Scientist: How does a nanobody grip a site where charged side chains lie among greasy ones and backbone groups need hydrogen-bond partners? The target is a SnoaL-like domain-containing protein from Actinomycetes.

Target sequence: MTAPEIIVERQLAAYNSHDLDAFAATYAPDVCINRRSGDRLLGRDAVRQAYADMFAKGRCRAEIVGRLTEGDWVVDHEIAHGVTDDPLRVLVAYRVRDGLIDHVDFLG

Starting nanobody: QLQLVESGGGLVQAGGSMRLSCAASGSSDLNNMGWHRQAPGKQRELVAAIIGAVTTYDDSVKGRFTISRDNTKNTVYLQMNSLKVEDTAVYYCAREVGMSGVLIYWGQGTQVTVSS

Folding the sequences together gives this model.
């Protein structure tokens, strides 16, 4: 498992345990998250605030069905559960720099 | 079934104000809501969004527009101040499912026309 994969796995474990503090800690202070709809979450504090309610409900769960890695990048084919009645399929790219996720693109 | 119904659009003079409303039925969750707009001949573009407790804005509207929600009325608002002719568009309410933006439910849209 590459060093970027270790960080992404930690982020996924925190997501699946609904541990907001552990989740936010995997992101760089200046992380940029680009959502497929065109909006952006900028900064670790924004990530914490955006995910807080979803984690409090305690229903979200991510399952990884495929993974690609190159250099600082991890790209996951994810099945998102507990967000709607039917699972959602998502392609997400993570960049890890200095041991933290500093960029996320939700692709499709 | 989720339905999104926009209201509050119309004709307004440049420099004026207008508030759009989006009433959501069939769901009580307003955590991932947004306003988009489409001007004639252009692509639909993000205007403002609520993502959990975070609000975000396109740079062209920052400081002039405010997105808000009232969970007791199951309604999302867009307060538009200091309107410009460039703000003329059809405004759409959107509900985004999850944090990825992969699944979006759209309203029918409401016309906003800003005259000089």
């Amino acid at each position: 498992m590459t060093a970027p994969e270790i960080i992404v796995e930690r982020q996924l474990a925190a997501y699946n345990s609904h541990d907001l503090d552990a989740f936010a800690a995997t992101y760089a202070p200046d992380v940029c998250i680009n959502r497929r709809s065109g909006d952006r979450l900028l900064g670790r504090d924004a990530v914490r605030q955006a995910y807080a309610d979803m984690f409090a409900k305690g229903r979200c769960r991510a399952e990884i069905v495929g993974r690609l890695t190159e250099g600082d990048w991890v790209v996951d084919h994810e099945i998102a559960h507990g967000v709607t009645d039917d699972p959602l399929r998502v392609l997400v790219a993570y960049r890890v720099r200095d041991g933290l996720i500093d960029h996320v693109d939700f692709l499709g | 079934q989720l339905q999104l119904v926009e209201s509050g659009g119309g004709l307004v003079q440049a420099g004026g104000s207008m508030r759009l409303s989006c009433a959501a039925s069939g769901s009580s969750d307003l955590n991932n809501m947004g306003w988009h707009r489409q001007a004639p001949g252009k692509q639909r573009e993000l205007v403002a969004a609520i993502i959990g407790a975070v609000t975000t804005y396109d740079d062209s509207v920052k400081g002039r527009f405010t997105i808000s929600r009232d969970n007791t009325k199951n309604t999302v608002y867009l307060q538009m101040n200091s309107l410009k002719v460039e703000d003329t568009a059809v405004y759409y309410c959107a509900r985004e499912v999850g944090m990825s933006g992969v699944l979006i439910y759209w309203g029918q849209g409401t016309q906003v026309t800003v005259s000089s």

Colleague: All the structures and binding outcomes we discuss are computed predictions, not measurements. Numbering runs sequentially along each chain, and mutations are always in the binder.

Scientist: The first round is G52V+G98L. G52 in CDR2 grazes target Q49 and A50, and G98 in CDR3 grazes target R35 and V83. Should I worry about wrecking binding?

Colleague: Yes, binding is predicted to worsen sharply, with no reliable pose. Either glycine may provide clearance or a backbone shape that larger residues cannot.

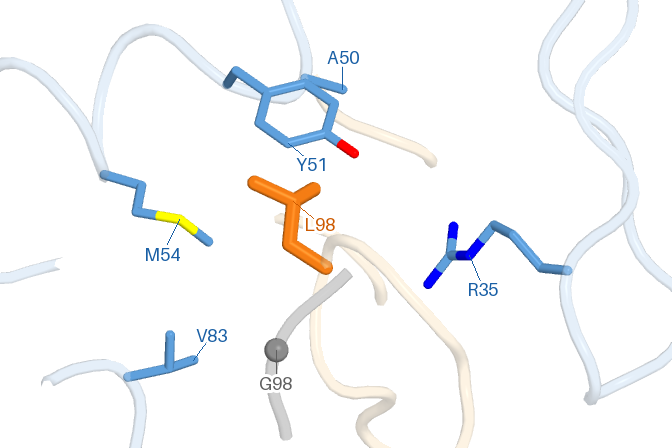
G98L near target R35, M54 and V83, with the old residue gray, the new one orange and target residues blue. Only one of the repeated predictions is pictured each time, with dashes for its possible hydrogen bonds; the description keeps to bonds found in a majority of the models.

Scientist: T56 in CDR2 skims target D39 and R40, while V102 in CDR3 rests against target V90 and G108. Can I order T56D+V102W without losing binding?

Colleague: Yes, predicted binding holds about steady. D56 forms a salt bridge and hydrogen bond with target R40, and W102 makes a backbone hydrogen bond to target R36. Repulsion between binder K62 and target R40 may offset these gains. The start remains the running best.

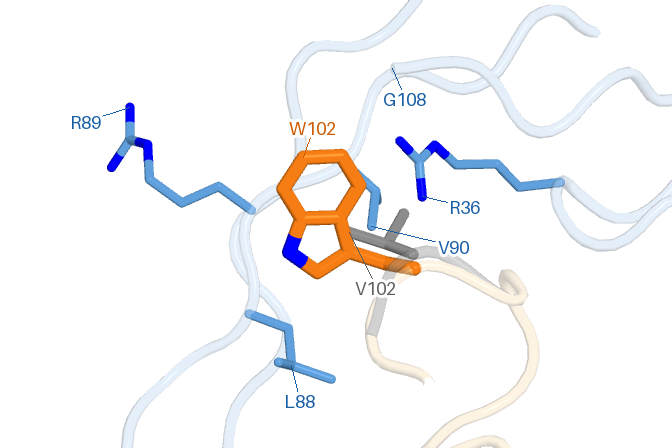
V102W beside target R36, V90 and G108.

Scientist: N31 in CDR1 hydrogen-bonds to target D53, and G52 brushes target Q49 and A50. Does N31Y+G52L leave affinity intact?

Colleague: No, predicted affinity drops steeply, and the binder's placement is uncertain. Both substitutions at G52 accompany large losses, suggesting limited room, though neither comes alone.

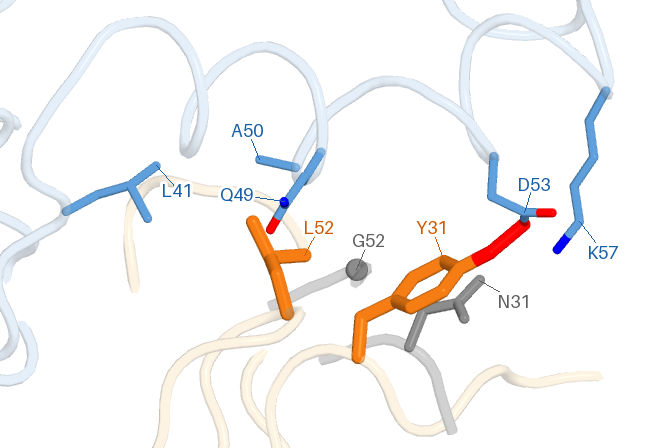
N31Y+G52L near target Q49, A50 and D53.

Scientist: In CDR3, V97 contacts target V83, T84 and L88, and L103 also touches L88. Does V97L+L103H weaken or strengthen the grip?

Colleague: It weakens the modelled grip. H103 retains target L88, but L97 keeps only target V83. Binder M99 gains packing while CDR1 loses its bonds to target D53 and K57, so the binder may be shifting unfavorably.

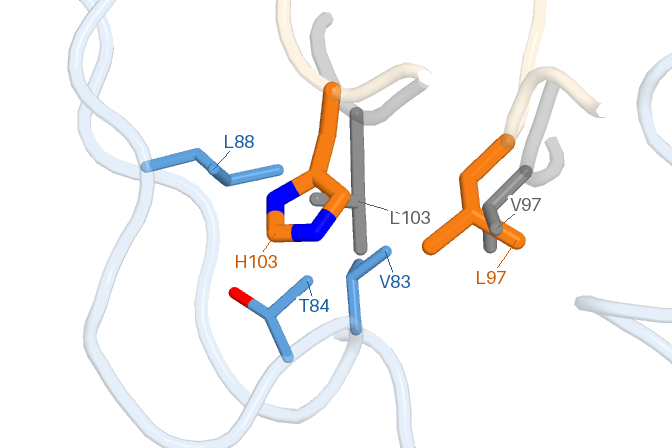
V97L+L103H by target V83, T84 and L88, with the old binder overlaid on the new pose.

Scientist: I51 in CDR2 sits against target R35, D39 and L41, while G101 in CDR3 grazes target R36 and S37. Would I51L+G101R be a step backward?

Colleague: Yes, predicted binding is far worse. No dependable pose emerges to explain it, though arginine may be too bulky for the glycine's place.

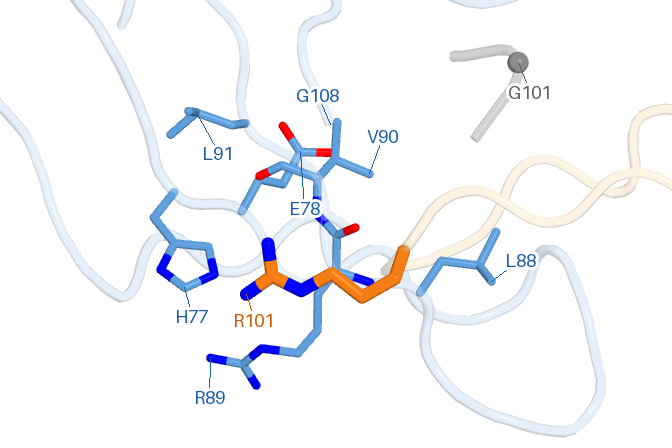
G101R near target E78, L88 and V90, with the variant overlaid on the earlier pose.

Scientist: I51Y+V102M changes that same isoleucine, plus the valine against target V90 and G108. Am I right to fear for binding?

Colleague: Yes, a large loss is predicted, without a convincing pose. Tyrosine might crowd its neighbors, but the mutations' effects cannot be separated.

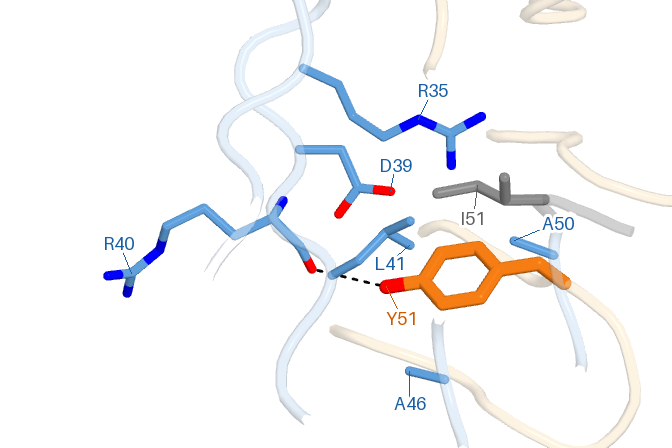
I51Y among target R35, D39 and L41.

Scientist: N32 in CDR1 hardly reaches target R35. A53 in CDR2 touches target Q49, and their backbones hydrogen-bond. Is N32V+A53G safe to order?

Colleague: Yes, binding is expected to improve greatly, making this the running best. G53 keeps the backbone bond, and V32 still only grazes target R35. Binder T56 now bonds to and packs against target D39, which binder A49 and I51 release, while binder N31 loses its bond to target D53. The loops may settle better, but neither mutation can take sole credit.

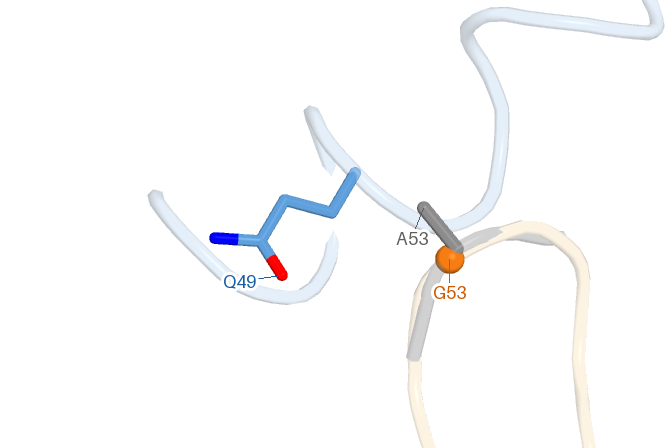
A53G beside target Q49.

Scientist: From that design, does G53Q+S100V preserve affinity? G53 bonds to target Q49, while S100 in CDR3 pairs its backbone with that of target R36 and touches target F106.

Colleague: No, predicted affinity drops. Both backbone bonds survive, Q53 adds a hydrogen bond to target D53, and V100 adds packing. However, binder M99 loses its backbone bond to target R35, and binder E96 its bond to target S37. Disturbing CDR3 may outweigh the gains.

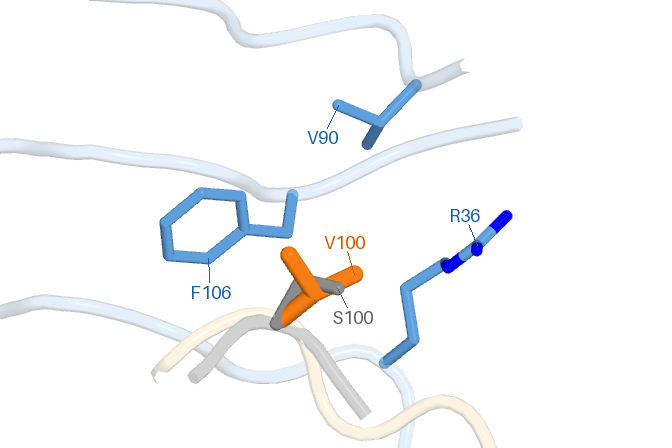
S100V by target R36, V90 and F106.

Scientist: E96 in CDR3 forms a salt bridge with target R35 and a hydrogen bond with target S37. S100 meets target R36 and F106. Does E96L+S100W loosen or tighten the grip?

Colleague: It loosens the predicted grip severely, leaving no trustworthy pose. Leucine cannot pair with arginine's charge, and tryptophan may add crowding.

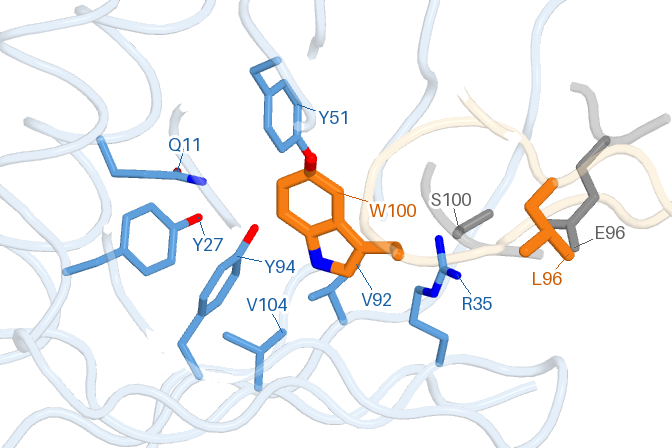
E96L+S100W with target Y27, R35 and Y51.

Scientist: Would E96W+G98Y be a setback? It replaces that same glutamate and a glycine that skims target V83.

Colleague: Yes, a large predicted setback, again with uncertain placement. The likely costs are the missing charge pair and the difficulty of fitting two aromatic side chains.

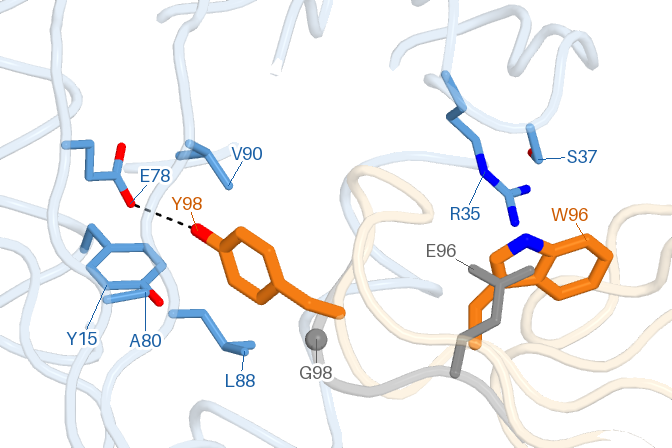
E96W+G98Y near target R35, S37 and L88.

Scientist: S100 contacts target R36 and F106, and V102 now leans on target G108. Should I worry about S100D+V102L?

Colleague: Yes, binding is predicted to be much worse. D100 keeps serine's contacts and L102 moves to target R36, but binder M99 loses its backbone bond to target R35. Placing a carboxylate against phenylalanine may also cost favorable hydration.

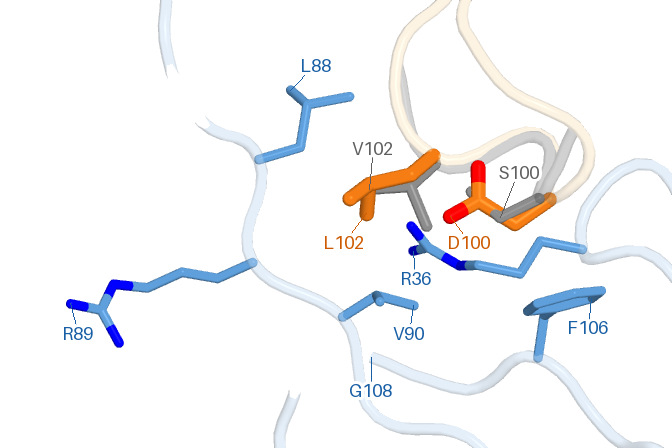
S100D+V102L beside target R36, F106 and G108.

Scientist: N31 now only brushes target A50 and D53, while T56 hydrogen-bonds to target D39. Can I order N31H+T56R without sacrificing binding?

Colleague: No, predicted binding falls sharply, with no credible pose. Arginine sounds attractive beside aspartate, but its length may not suit the spacing that threonine fits. Histidine could contribute too.

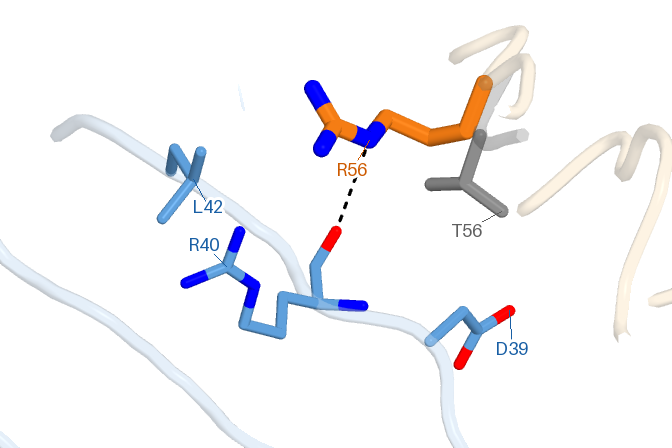
T56R near target D39, R40 and L42.

Scientist: Does T56R+M99L leave affinity intact? T56 holds target D39, and M99 in CDR3 nestles against target A50, Y51 and M54 while its backbone bonds to target R35.

Colleague: No, computed affinity plunges, and the pose is unresolved. The recurring T56R is a suspect, but branched leucine may also fit poorly where flexible methionine lies.

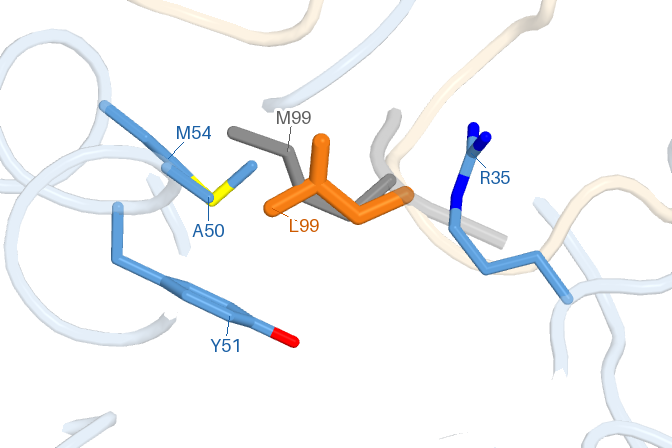
M99L among target R35, A50, Y51 and M54.

Scientist: V97 touches target V83 and T84, and S100 meets target R36 and F106. Does V97A+S100Q weaken or strengthen binding?

Colleague: It weakens predicted binding. A97 switches to target L88 and Q100 adds target V90, but the bonds from binder M99 to target R35 and binder E96 to target S37 disappear. CDR3 may again be sitting less well.

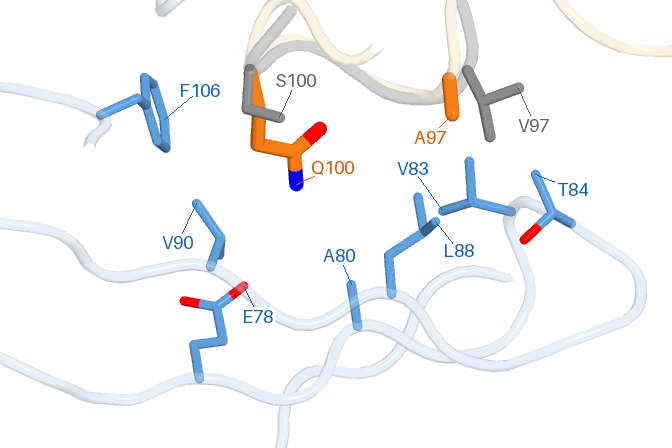
V97A+S100Q by target V83, L88, V90 and F106.

Scientist: Would N31I+S100H be a step backward? N31 grazes target A50 and D53, and S100 has those same partners.

Colleague: No, the prediction is more like standing still, so the running best stays. I31 contacts target D53, M54 and K57, and H100 adds target L88 and V90. Binder D29 loses its salt bridge to target K57, perhaps cancelling the extra packing.

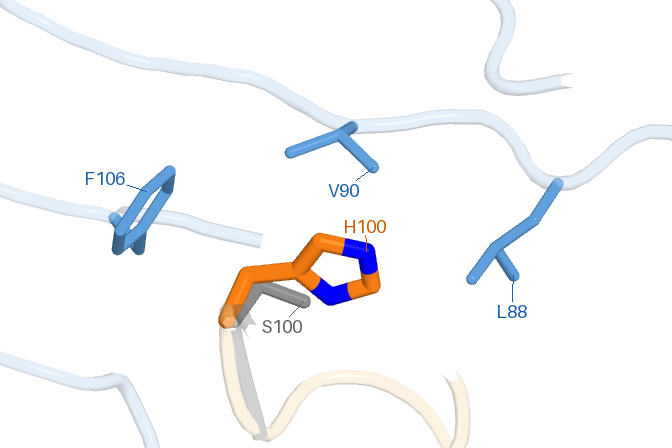
S100H beside target L88, V90 and F106.

Scientist: V97A+S100H replaces the valine on target V83 and T84 and the serine on target R36 and F106. Should I be concerned?

Colleague: Yes, binding is predicted to worsen. H100 adds target V90, but A97 scarcely reaches the target, and binder M99 loses its bond to target R35 and its contact with target M54. Since histidine is tolerated alongside N31I, alanine may be the liability in this combination.

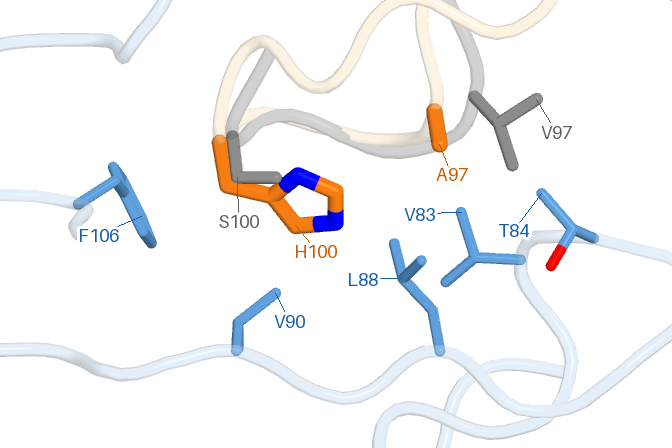
V97A+S100H near target V83, T84, V90 and F106.

Scientist: I51 rests on target R35 and L41, and S100 still meets target R36 and F106. Can I safely order I51Y+S100M?

Colleague: No, expect a large drop in binding. Y51 hydrogen-bonds to target R35 and M100 adds target V90, yet binder V54 and T56 lose their packing against target L41 and D39, respectively. Tyrosine may displace CDR2, consistent with its earlier round.

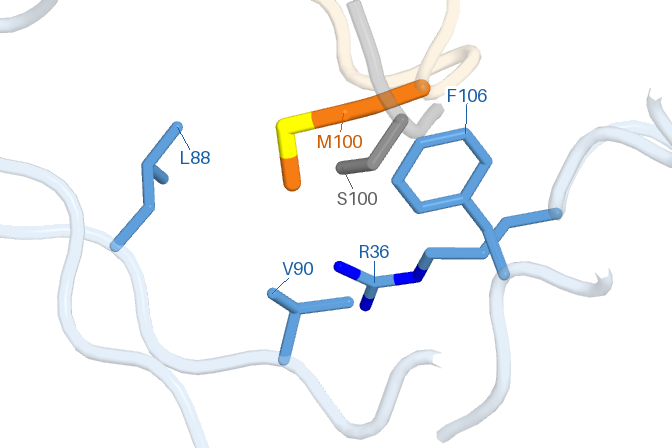
S100M by target R36, V90 and F106.

Scientist: G53 shares a backbone bond with target Q49, and V102 touches target G108. Does G53S+V102R leave affinity unchanged?

Colleague: No, predicted affinity actually increases, and this becomes the running best. S53 only grazes target Q49, while R102 lies against target R36, L88, V90 and G108. Binder N31 and I51 gain contacts with target A50. Arginine's long chain may pack well enough to offset repulsion from target R36, though its contribution is not isolated.

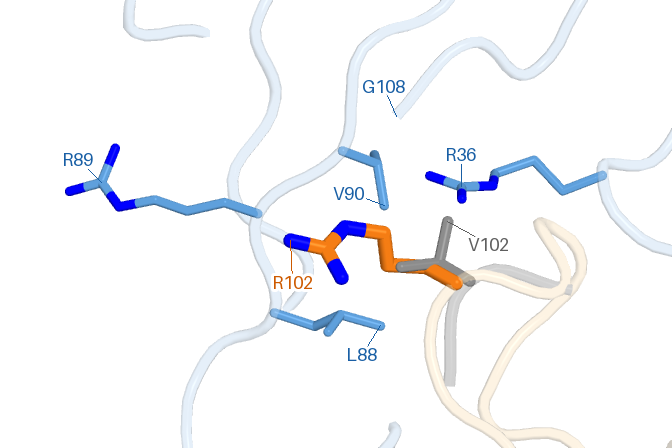
V102R among target R36, L88, V90 and G108.

Scientist: In that design, V97 contacts target V83, T84 and L88, and L103 also touches L88. Would V97A+L103I be a step backward?

Colleague: No, it is a predicted step forward, and both mutations are kept. A97 retains target L88, while I103 has no consistent contact. Binder S53 gains hydrogen bonds to the backbone of target Q49, and binder I104 reaches target T84, although binder E96 loses its bond to target S37. The contacts do not clearly explain the gain; V97A's earlier losses suggest its effect depends on neighboring residues.

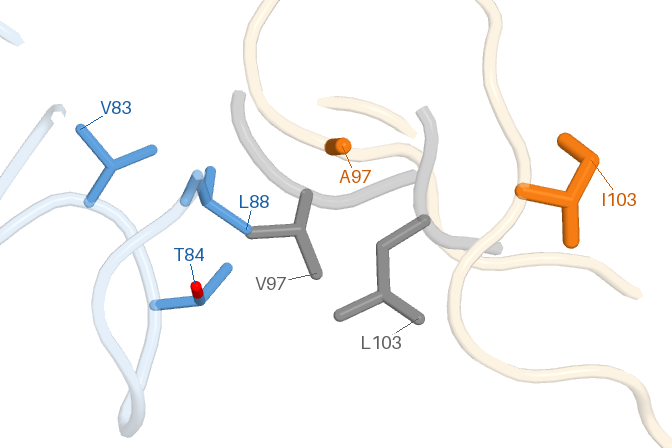
V97A+L103I near target V83, T84 and L88.

Scientist: Which design is best overall?

Colleague: The one carrying N32V+A53S+V97A+V102R+L103I. It is predicted to bind far better than the start, with a confidently modelled interface.

Its sequence: QLQLVESGGGLVQAGGSMRLSCAASGSSDLNVMGWHRQAPGKQRELVAAIIGSVTTYDDSVKGRFTISRDNTKNTVYLQMNSLKVEDTAVYYCAREAGMSGRIIYWGQGTQVTVSS

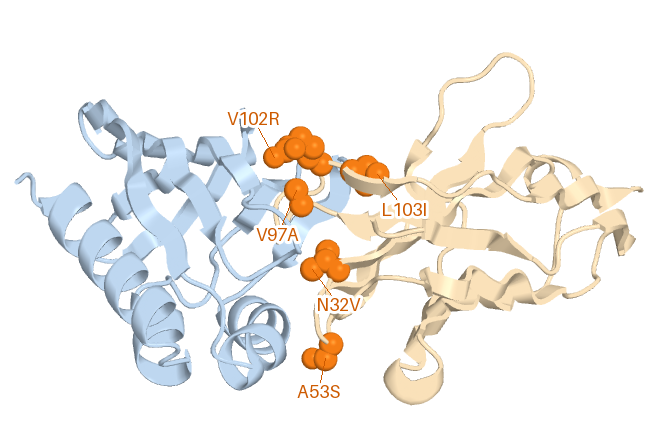
The whole final complex, with the target pale blue, the binder pale orange and side chains differing from the start as orange spheres.

Scientist: So what does this target want from a binder?

Colleague: The predictions favor a CDR3 with acidic E96 paired with target R35, flexible, hydrophobic M99 against target A50, Y51 and F106, and small S100 bonding through its backbone to target R36. Histidine at 100 is tolerated in one pairing. In the best design, small A97 and hydrophobic I104 cover target L88, and long R102 bonds to the backbone of target R89.

Elsewhere they favor aliphatic I51 and V54 against target L41, a small residue at 53 beside target Q49, short, polar T56 for target D39, and acidic D29 for target K57.

They disfavor designs that enlarge binder glycines 52, 98 or 101, remove E96's charge, replace I51, or put arginine at 56 or aspartate at 100, though paired mutations leave individual blame uncertain. They also argue against buying extra packing at the expense of the backbone bond from binder M99 to target R35.